The surface this nanobody covered was a short stretch of a Txe/YoeB family addiction module toxin from Lactobacillales. Two helical segments met there at a glycine. The first carried a hydrophobic patch followed by basic side chains, and the second carried a lysine and several acidic ones.

The target sequence: MIFENKQDVLQLAPTFVLKQHRSVTKKDVPELIKRGLKDEYDEILEILRRKPTAHVRSNEQLKNYKGLKKAHSMRINGKERVVFTIDKVNQIVWIWSAFGHYNDN

The starting nanobody: EVQLVESGGGLVQPGGSLRLSCAASGGSSSSNTMGWFRQAPGKEREFVAAINTKDGGAAYADSVKGRFTISADNSKNTAYLQMNSLKPEDTAVYYCAKIRGGEGDDWGQGTLVTVSS

Backbone model:
């Protein structure tokens, strides 16, 4: 597995369309704005548009995320992460979570 | 280092409106997030509203949604809080902040808003 440079990924042309689950746009993104984390989230979105498989921001496959097949995460910071899935056939990245469930407890 | 100066506070009757301003100076560029918080006597400081000044995305506390609007004028490095339909429970010192996601936020000195008959 080869580590990638984030800035090189950001220079690629976007080829994926992003789709955010309704709870992400209605709940998670406002919480990220409130906490001053929107800039980091936006950078992850630009990475996902270009190369969602890139080994940046601690990109890792999740074993058992809420029944999703082959879900991945990229870290916003040490606590929060973006959870997504990749549809390579249709070139769609689905964003399922952008703010951790720890705040739901 | 960033200096934040709030203005626009004052005394207003219930149902009235005020517009708060927060001017930023001192050359900060590390955060695109400006926010407003408030603190009533004897209570903890609470979140009111925040805006990402790069794209205009905003977040509001439930207690102010539909009544308050946050905006920014990047040419003046200023964030605004338009407060409509004010209630006595909105009485507080309002603080502007530049929010850095846990990397040391910058705060203004506060401006007093009193909503009273």
């Amino acid at each position: 597995m080869i580590f990638e440079n984030k800035q090189d990924v950001l220079q690629l042309a976007p080829t994926f369309v992003l789709k955010q689950h309704r709870s992400v746009t209605k709940k998670d993104v406002p919480e990220l704005i409130k906490r001053g984390l929107k800039d980091e989230y936006d950078e992850i979105l630009e990475i996902l548009r270009r190369k969602p498989t890139a080994h940046v921001r601690s990109n890792e496959q999740l074993k058992n995320y809420k029944g999703l097949k082959k879900a991945h995460s990229m870290r916003i910071n040490g606590k929060e992460r973006v959870v997504f899935t990749i549809d390579k056939v249709n070139q769609i990245v689905w964003i399922w979570s952008a703010f951790g469930h720890y705040n739901d407890n | 280092e960033v200096q934040l100066v709030e203005s626009g506070g004052g005394l207003v009757q219930p149902g009235g409106s005020l517009r708060l301003s927060c001017a930023a100076s001192g050359g900060s560029s590390s955060s695109n997030t400006m926010g407003w918080f408030r603190q009533a006597p004897g209570k903890e400081r609470e979140f009111v509203a925040a805006i990402n000044t790069k794209d205009g995305g905003a977040a509001y506390a439930d207690s102010v949604k539909g009544r308050f609007t946050i905006s920014a004028d990047n040419s003046k490095n200023t964030a605004y809080l338009q407060m409509n339909s004010l209630k006595p429970e909105d009485t507080a010192v309002y603080y502007c902040a530049k929010i850095r996601g846990g990397e040391g936020d910058d705060w203004g000195q506060g401006t007093l808003v009193t909503v009273s008959s």

Every structure and outcome here came from computational prediction, and none was measured in an experiment. Residues are numbered sequentially along each chain, without an antibody numbering scheme.

In the starting model, the binder's CDR1 hydrogen-bonded to target Asp39 through Asn32, and its framework residue Phe47 rested against target Lys34. CDR2 covered target Pro30, Ile33 and Lys38, while CDR3 lay along target Arg35 and Gly36. Each step mutated the running best and was compared with it.

## Step 1: N52K

N52K, in CDR2, brought a large predicted loss and was dropped. The asparagine had leaned on target Lys38 and hydrogen-bonded to target Asp39, whereas the lysine variant could not be placed reliably. A longer, positive side chain may have been repelled by Lys38, despite the acidic residues nearby.

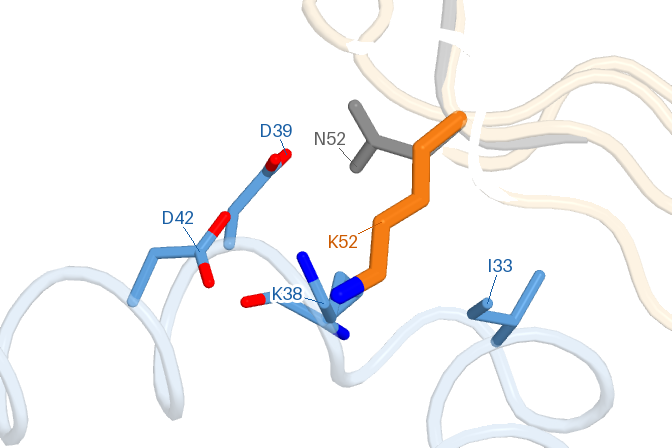
N52K overlaid on the earlier pose, with the old side chain gray, the new one orange, and target Ile33, Lys38, Asp39 and Asp42 blue. The close-ups each come from a single predicted structure, whose polar contacts are dashed; only those that persist from model to model count as bonds in the text.

## Step 2: G101V

The calculation strongly disfavored G101V in CDR3. Binder Gly101 had formed a main-chain hydrogen bond with the backbone of target Arg35, and with valine no dependable binding mode emerged. Such a close approach probably needed glycine's small size or flexibility.

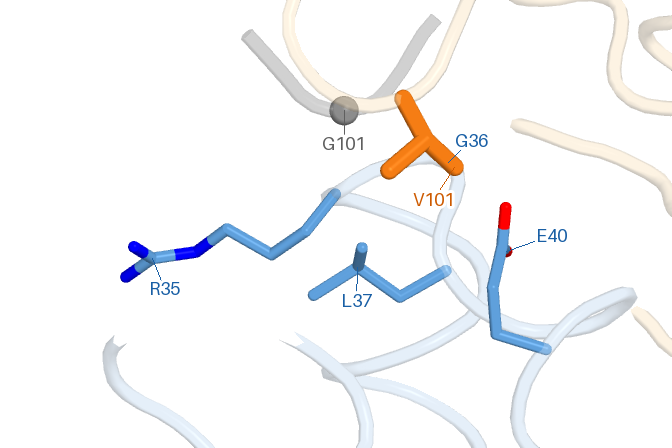
G101V beside target Arg35, Gly36, Leu37 and Glu40.

## Step 3: D55L

With D55L in CDR2, predicted affinity fell steeply. The aspartate had made a salt bridge with target Lys38, though it also sat near the negative charge of target Asp42. Leucine removed both attraction and repulsion, and the pose became uncertain, suggesting that the salt bridge mattered more.

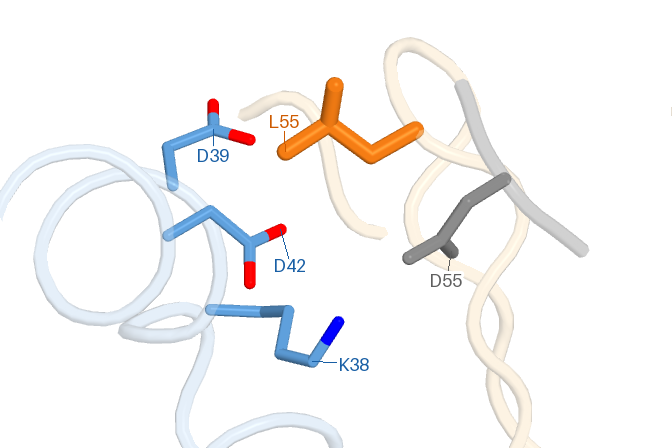
D55L with target Lys38, Asp39 and Asp42.

## Step 4: I99L

I99L, in CDR3, gave a predicted gain and became the running best. Isoleucine had packed against target Gly36, while leucine only grazed target Lys34 and Gly36, so the contacts did not explain the gain. Leucine branches farther from the backbone, which may have let the loop settle more comfortably.

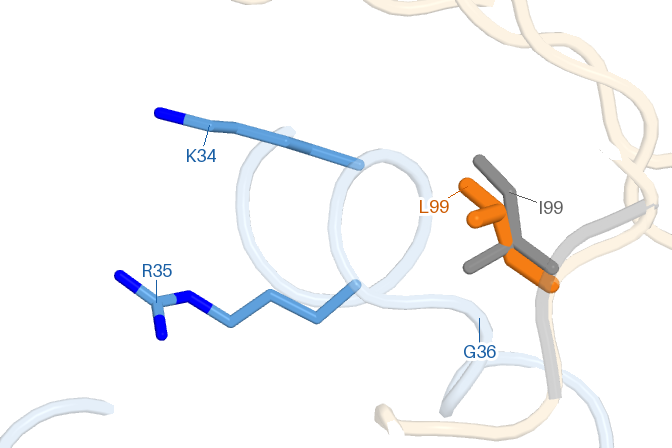
I99L near target Lys34, Arg35 and Gly36.

## Step 5: T33S, A59P and L99A

Together, T33S, A59P and L99A were predicted to be very damaging. Binder Thr33 in CDR1 had lain against target Gly36, binder Ala59 in CDR2 against target Pro30 and Ile33, and binder Leu99 lightly against target Lys34 and Gly36. With two side chains trimmed and a rigid proline added, no convincing complex formed. This step alone could not apportion the blame.

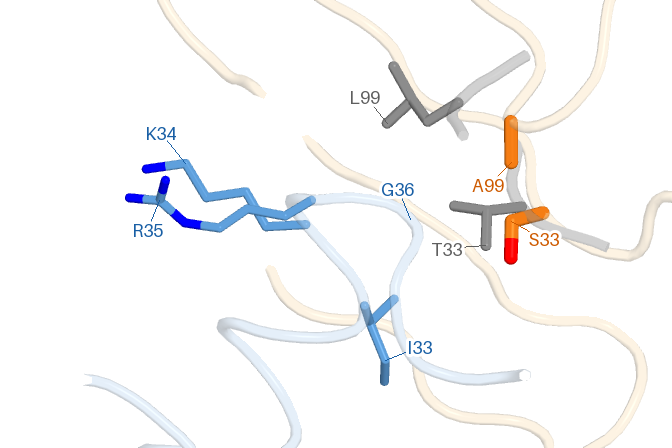
T33S and L99A superimposed on the earlier pose, with target Ile33, Lys34, Arg35 and Gly36.

## Step 6: L99A

L99A alone made the modelled interaction much weaker. Although leucine had only brushed target Lys34 and Gly36, shortening it was enough to leave the binder without a reliable pose. Its bulk may have supported the shape of CDR3. Whether the other two mutations of step 5 did harm remained unknown.

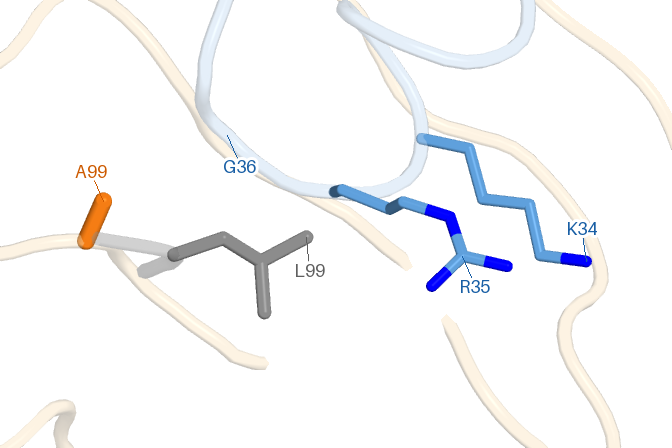
L99A laid onto the earlier pose beside target Lys34, Arg35 and Gly36.

## Step 7: A50L

A large predicted loss followed A50L in CDR2. Alanine's methyl group had fitted against target Ile33, and the leucine variant found no clear placement. Although leucine suits a hydrophobic neighbor chemically, there was probably too little room for it.

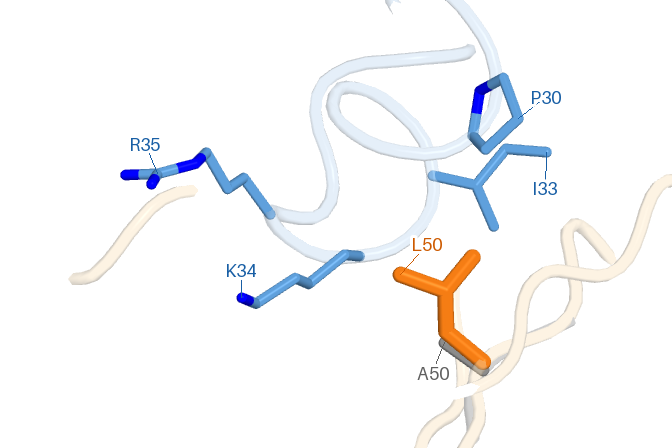
A50L on the earlier pose, with target Pro30, Ile33, Lys34 and Arg35.

## Step 8: L99N

L99N was heavily disfavored by the calculation. Leucine's light contact with target Lys34 and Gly36 gave way to an uncertain pose. Asparagine has a similar branching pattern but is polar, so this CDR3 position seemed to need hydrophobic character as well as size.

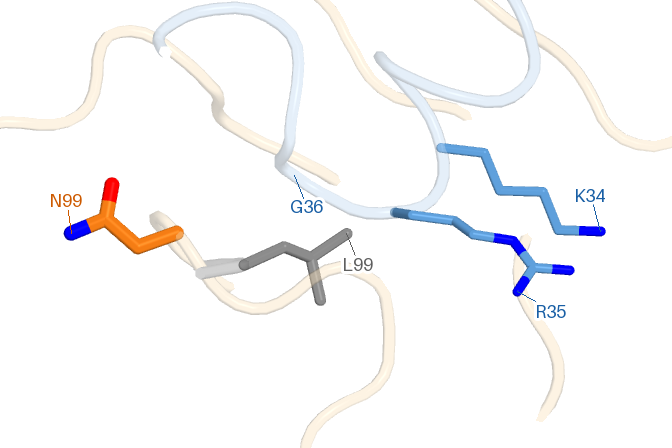
L99N next to target Lys34, Arg35 and Gly36.

## Step 9: G57L, A58S and R100K

Predicted affinity rose with G57L, A58S and R100K, and all three were carried forward. In CDR2, Gly57 had skimmed target Ile33, and leucine extended that light touch to target Val29 and Lys38. Binder Ser58 brushed target Ile33 just as alanine had. In CDR3, Arg100 had hardly reached target Arg35 and Gly36, whereas lysine packed against target Asp39, a plausible partner for a positive side chain.

The surrounding interface shifted too. Binder Leu99 settled onto target Gly36, the backbones of binder Gly101 and Gly102 hydrogen-bonded to that glycine's backbone, and Gly101 gained a hydrogen bond to target Glu40. In exchange, binder Thr33 and Ala50 lost their packing on target Gly36 and Ile33, respectively, and binder Asn52 lost its hydrogen bond to target Asp39. A better-seated CDR3 may have outweighed those losses, but no single mutation could be credited.

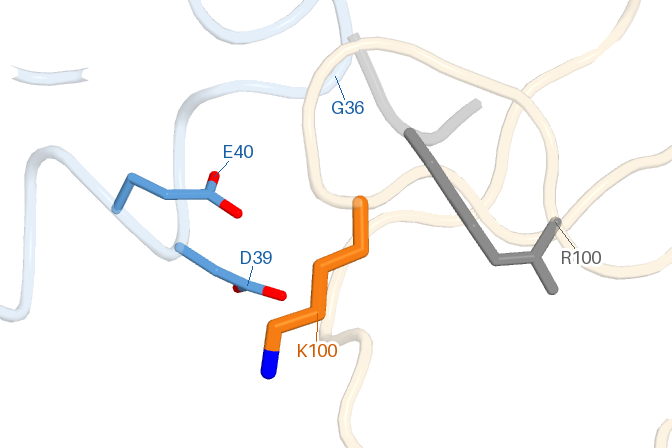
R100K with target Gly36, Asp39 and Glu40.

## Step 10: A50L

On the new running best, A50L again weakened the modelled interaction sharply. The alanine now made only glancing contact with target Ile33, yet leucine still left the complex ill-defined. The looser contact apparently had not opened enough space for a larger side chain.

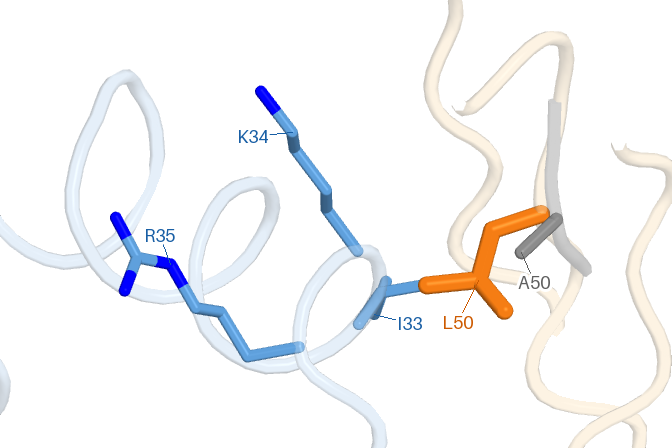
A50L overlaid on the earlier pose near target Ile33, Lys34 and Arg35.

## Step 11: L99I

The reversion L99I produced a large predicted loss. Isoleucine packed against target Gly36 as leucine had, but its neighbors changed partners. Binder Lys100 left target Asp39, binder Gly101 lost its bond to target Glu40, and binder Gly102 switched its backbone bond from target Gly36 to Arg35. Branching next to the backbone seemed to disturb the alignment of the loop.

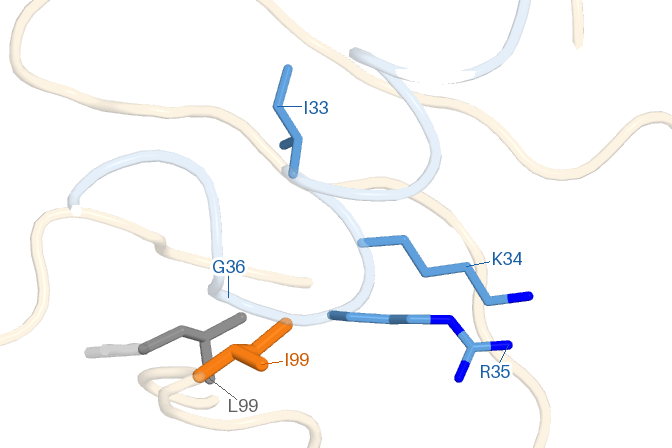
L99I among target Ile33, Lys34, Arg35 and Gly36.

## Step 12: L57I, K100W and G101T

The combination of L57I, K100W and G101T was strongly disfavored by the calculation. Binder Leu57 had lightly touched target Val29, Ile33 and Lys38, while binder Lys100 and Gly101 had engaged target Gly36, Asp39 and Glu40. The variant had no trustworthy pose. Replacing the glycine was a reasonable suspect after step 2, though bulky tryptophan or the reshaped residue 57 could also have contributed.

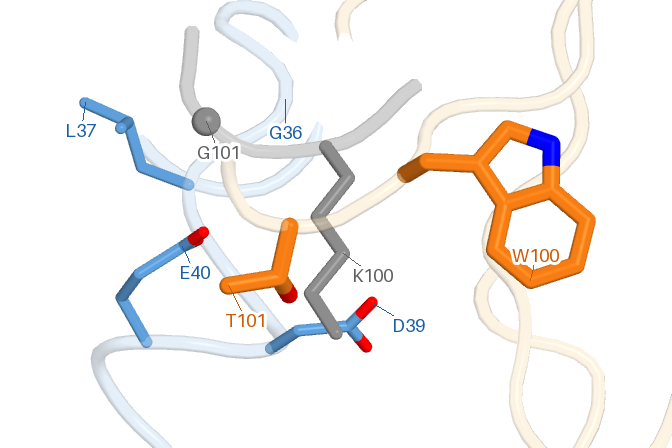
G101T and K100W placed on the earlier pose, with target Gly36, Leu37, Asp39 and Glu40.

## Step 13: E103N

E103N, in CDR3, was predicted to be tolerated, with essentially no change, and the running best kept its glutamate. Both side chains only grazed target Arg35. Opposite charges at such a marginal contact seemed to contribute little.

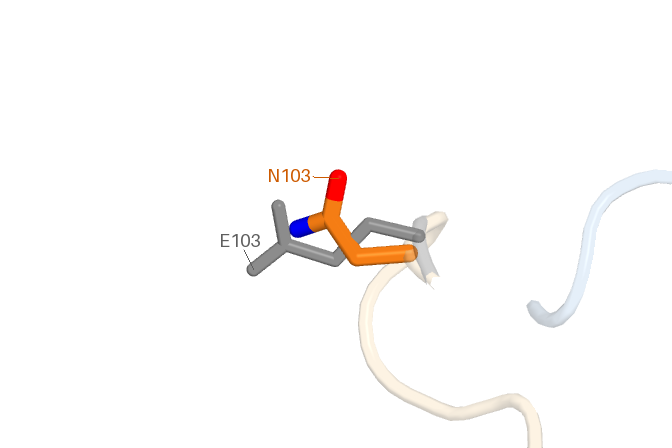
E103N, with no target residue close enough to draw.

## Step 14: L57P, L99G and G101H

Predicted affinity fell sharply with L57P, L99G and G101H. These mutations removed the leucine near target Ile33 and the leucine on target Gly36, and put a ring on the residue whose backbone bonded to target Gly36 and Glu40. The binder could no longer be positioned with confidence. Earlier results at positions 99 and 101 made both plausible causes, but their effects could not be separated from the proline's.

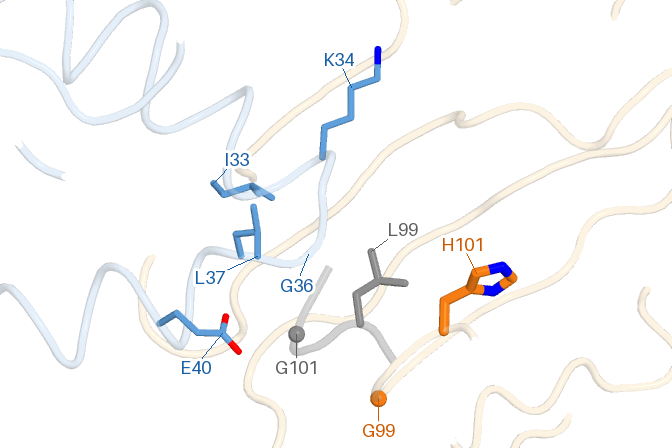
G101H and L99G superimposed on the earlier pose, with target Ile33, Lys34, Gly36, Leu37 and Glu40.

## Step 15: T53I

T53I left the modelled interaction about as strong as before and was not kept. Neither threonine nor isoleucine made lasting contact with the target, which probably explained why this CDR2 position accepted both a polar and a hydrophobic side chain.

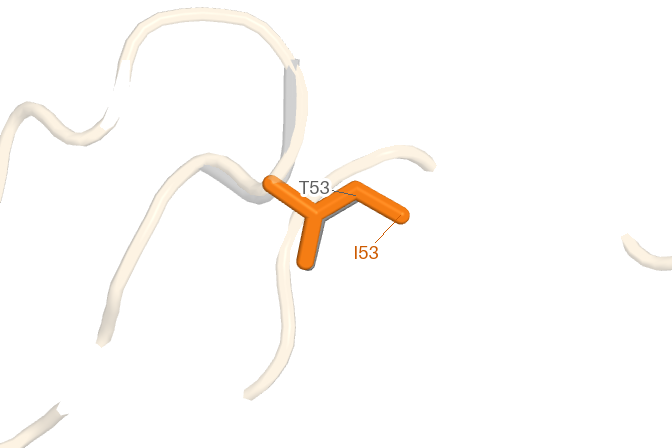
T53I, with no target residue within drawing range.

## Step 16: G102L

G102L, in CDR3, was predicted to be highly damaging. Glycine had bonded to the backbone of target Gly36, whereas leucine bonded to the backbone of target Arg35 and packed against that residue. Meanwhile, binder Leu99 and Lys100 lost their packing on target Gly36 and Asp39, and binder Gly101 lost its bond to target Glu40. The new contact appeared to pull the loop out of a better arrangement.

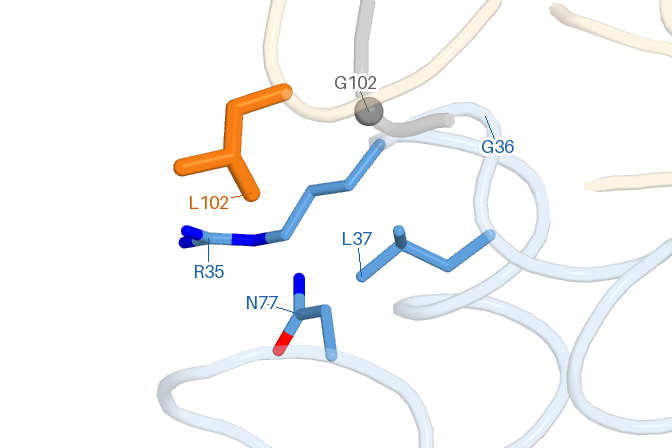
G102L with target Arg35, Gly36, Leu37 and Asn77.

## Step 17: D105T

The calculation favored D105T, in CDR3, and it joined the running best. Neither aspartate nor threonine touched the target consistently, so the contacts offered no explanation. Removing a negative charge might have altered the loop's preferred shape or its longer-range electrostatics.

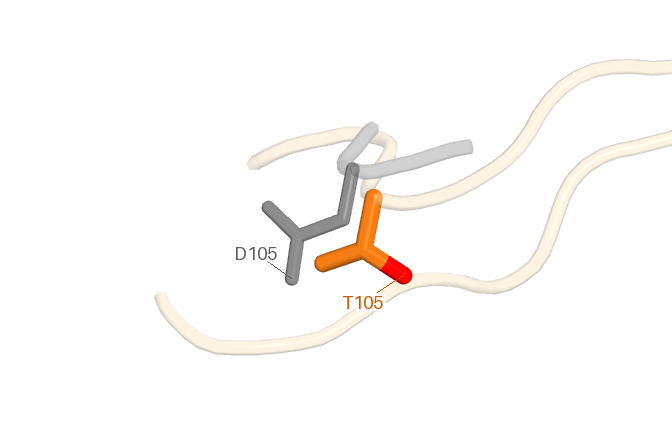
D105T, with no target residue near enough to show.

## Step 18: L99I

Tried again with Thr105 in place, L99I made the modelled interaction weaker. Isoleucine packed against target Arg35 as well as Gly36. Binder Thr33 and Asn52 regained their original contacts, and binder Lys100 traded its packing on target Asp39 for a salt bridge with target Glu40. As in step 11, however, the bonds from binder Gly101 to target Glu40 and from binder Gly102 to target Gly36 vanished, and the added contacts apparently could not compensate.

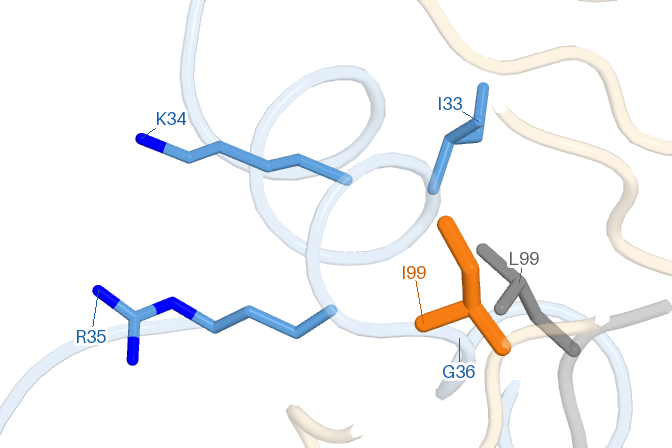
L99I alongside target Ile33, Lys34, Arg35 and Gly36.

## Step 19: T33I

T33I, in CDR1, caused a large predicted loss. The binder's threonine had made faint contact with target Ile33 and Lys38, and the isoleucine variant had no well-defined pose. Extra bulk or the missing hydroxyl could have been responsible, but such light contacts did not settle the question.

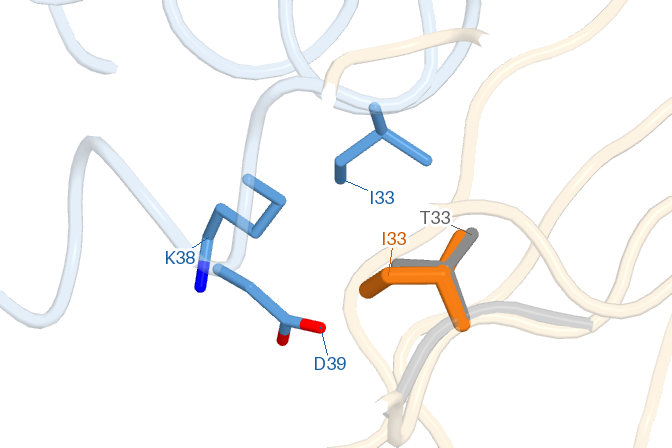
Binder T33I laid onto the earlier pose, with target Ile33, Lys38 and Asp39.

## What the target wanted

The best design overall came from step 17 and carried G57L, A58S, I99L, R100K and D105T. It showed a large predicted gain over the starting nanobody, and its interface was modelled with confidence.

The final sequence: EVQLVESGGGLVQPGGSLRLSCAASGGSSSSNTMGWFRQAPGKEREFVAAINTKDGLSAYADSVKGRFTISADNSKNTAYLQMNSLKPEDTAVYYCAKLKGGEGTDWGQGTLVTVSS

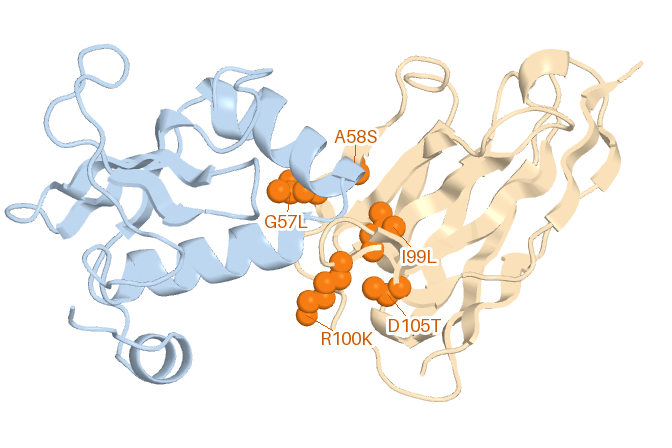
The whole final complex, with the target pale blue, the binder pale orange and the side chains that differ from the start as orange spheres.

The predictions favored a binder whose CDR3 backbone lay closely against target Gly36. That meant leucine at binder position 99 and glycines at 101 and 102, with hydrogen bonds to target Gly36 and Glu40. Binder Lys100 rested on target Asp39, although its benefit was seen only together with Leu57 and Ser58.

On the target's charged Lys38 and Asp39, the preferred partners were short and polar: binder Asp55 for the salt bridge and Asn52 beside it, with the untested Asn32 supplying hydrogen bonds. Near target Pro30 and Ile33, the favored design kept small alanines at binder positions 50 and 59, though only 50 was tested alone. Binder Phe47, never varied, stayed against target Lys34.

The predictions argued against extra bulk at binder positions 33, 50, 101 and 102, lysine at 52, a hydrophobic replacement for Asp55, and a small, polar or beta-branched residue at 99. New side-chain contacts were disfavored when they came at the cost of CDR3's backbone hydrogen bonds to target Gly36 and Glu40.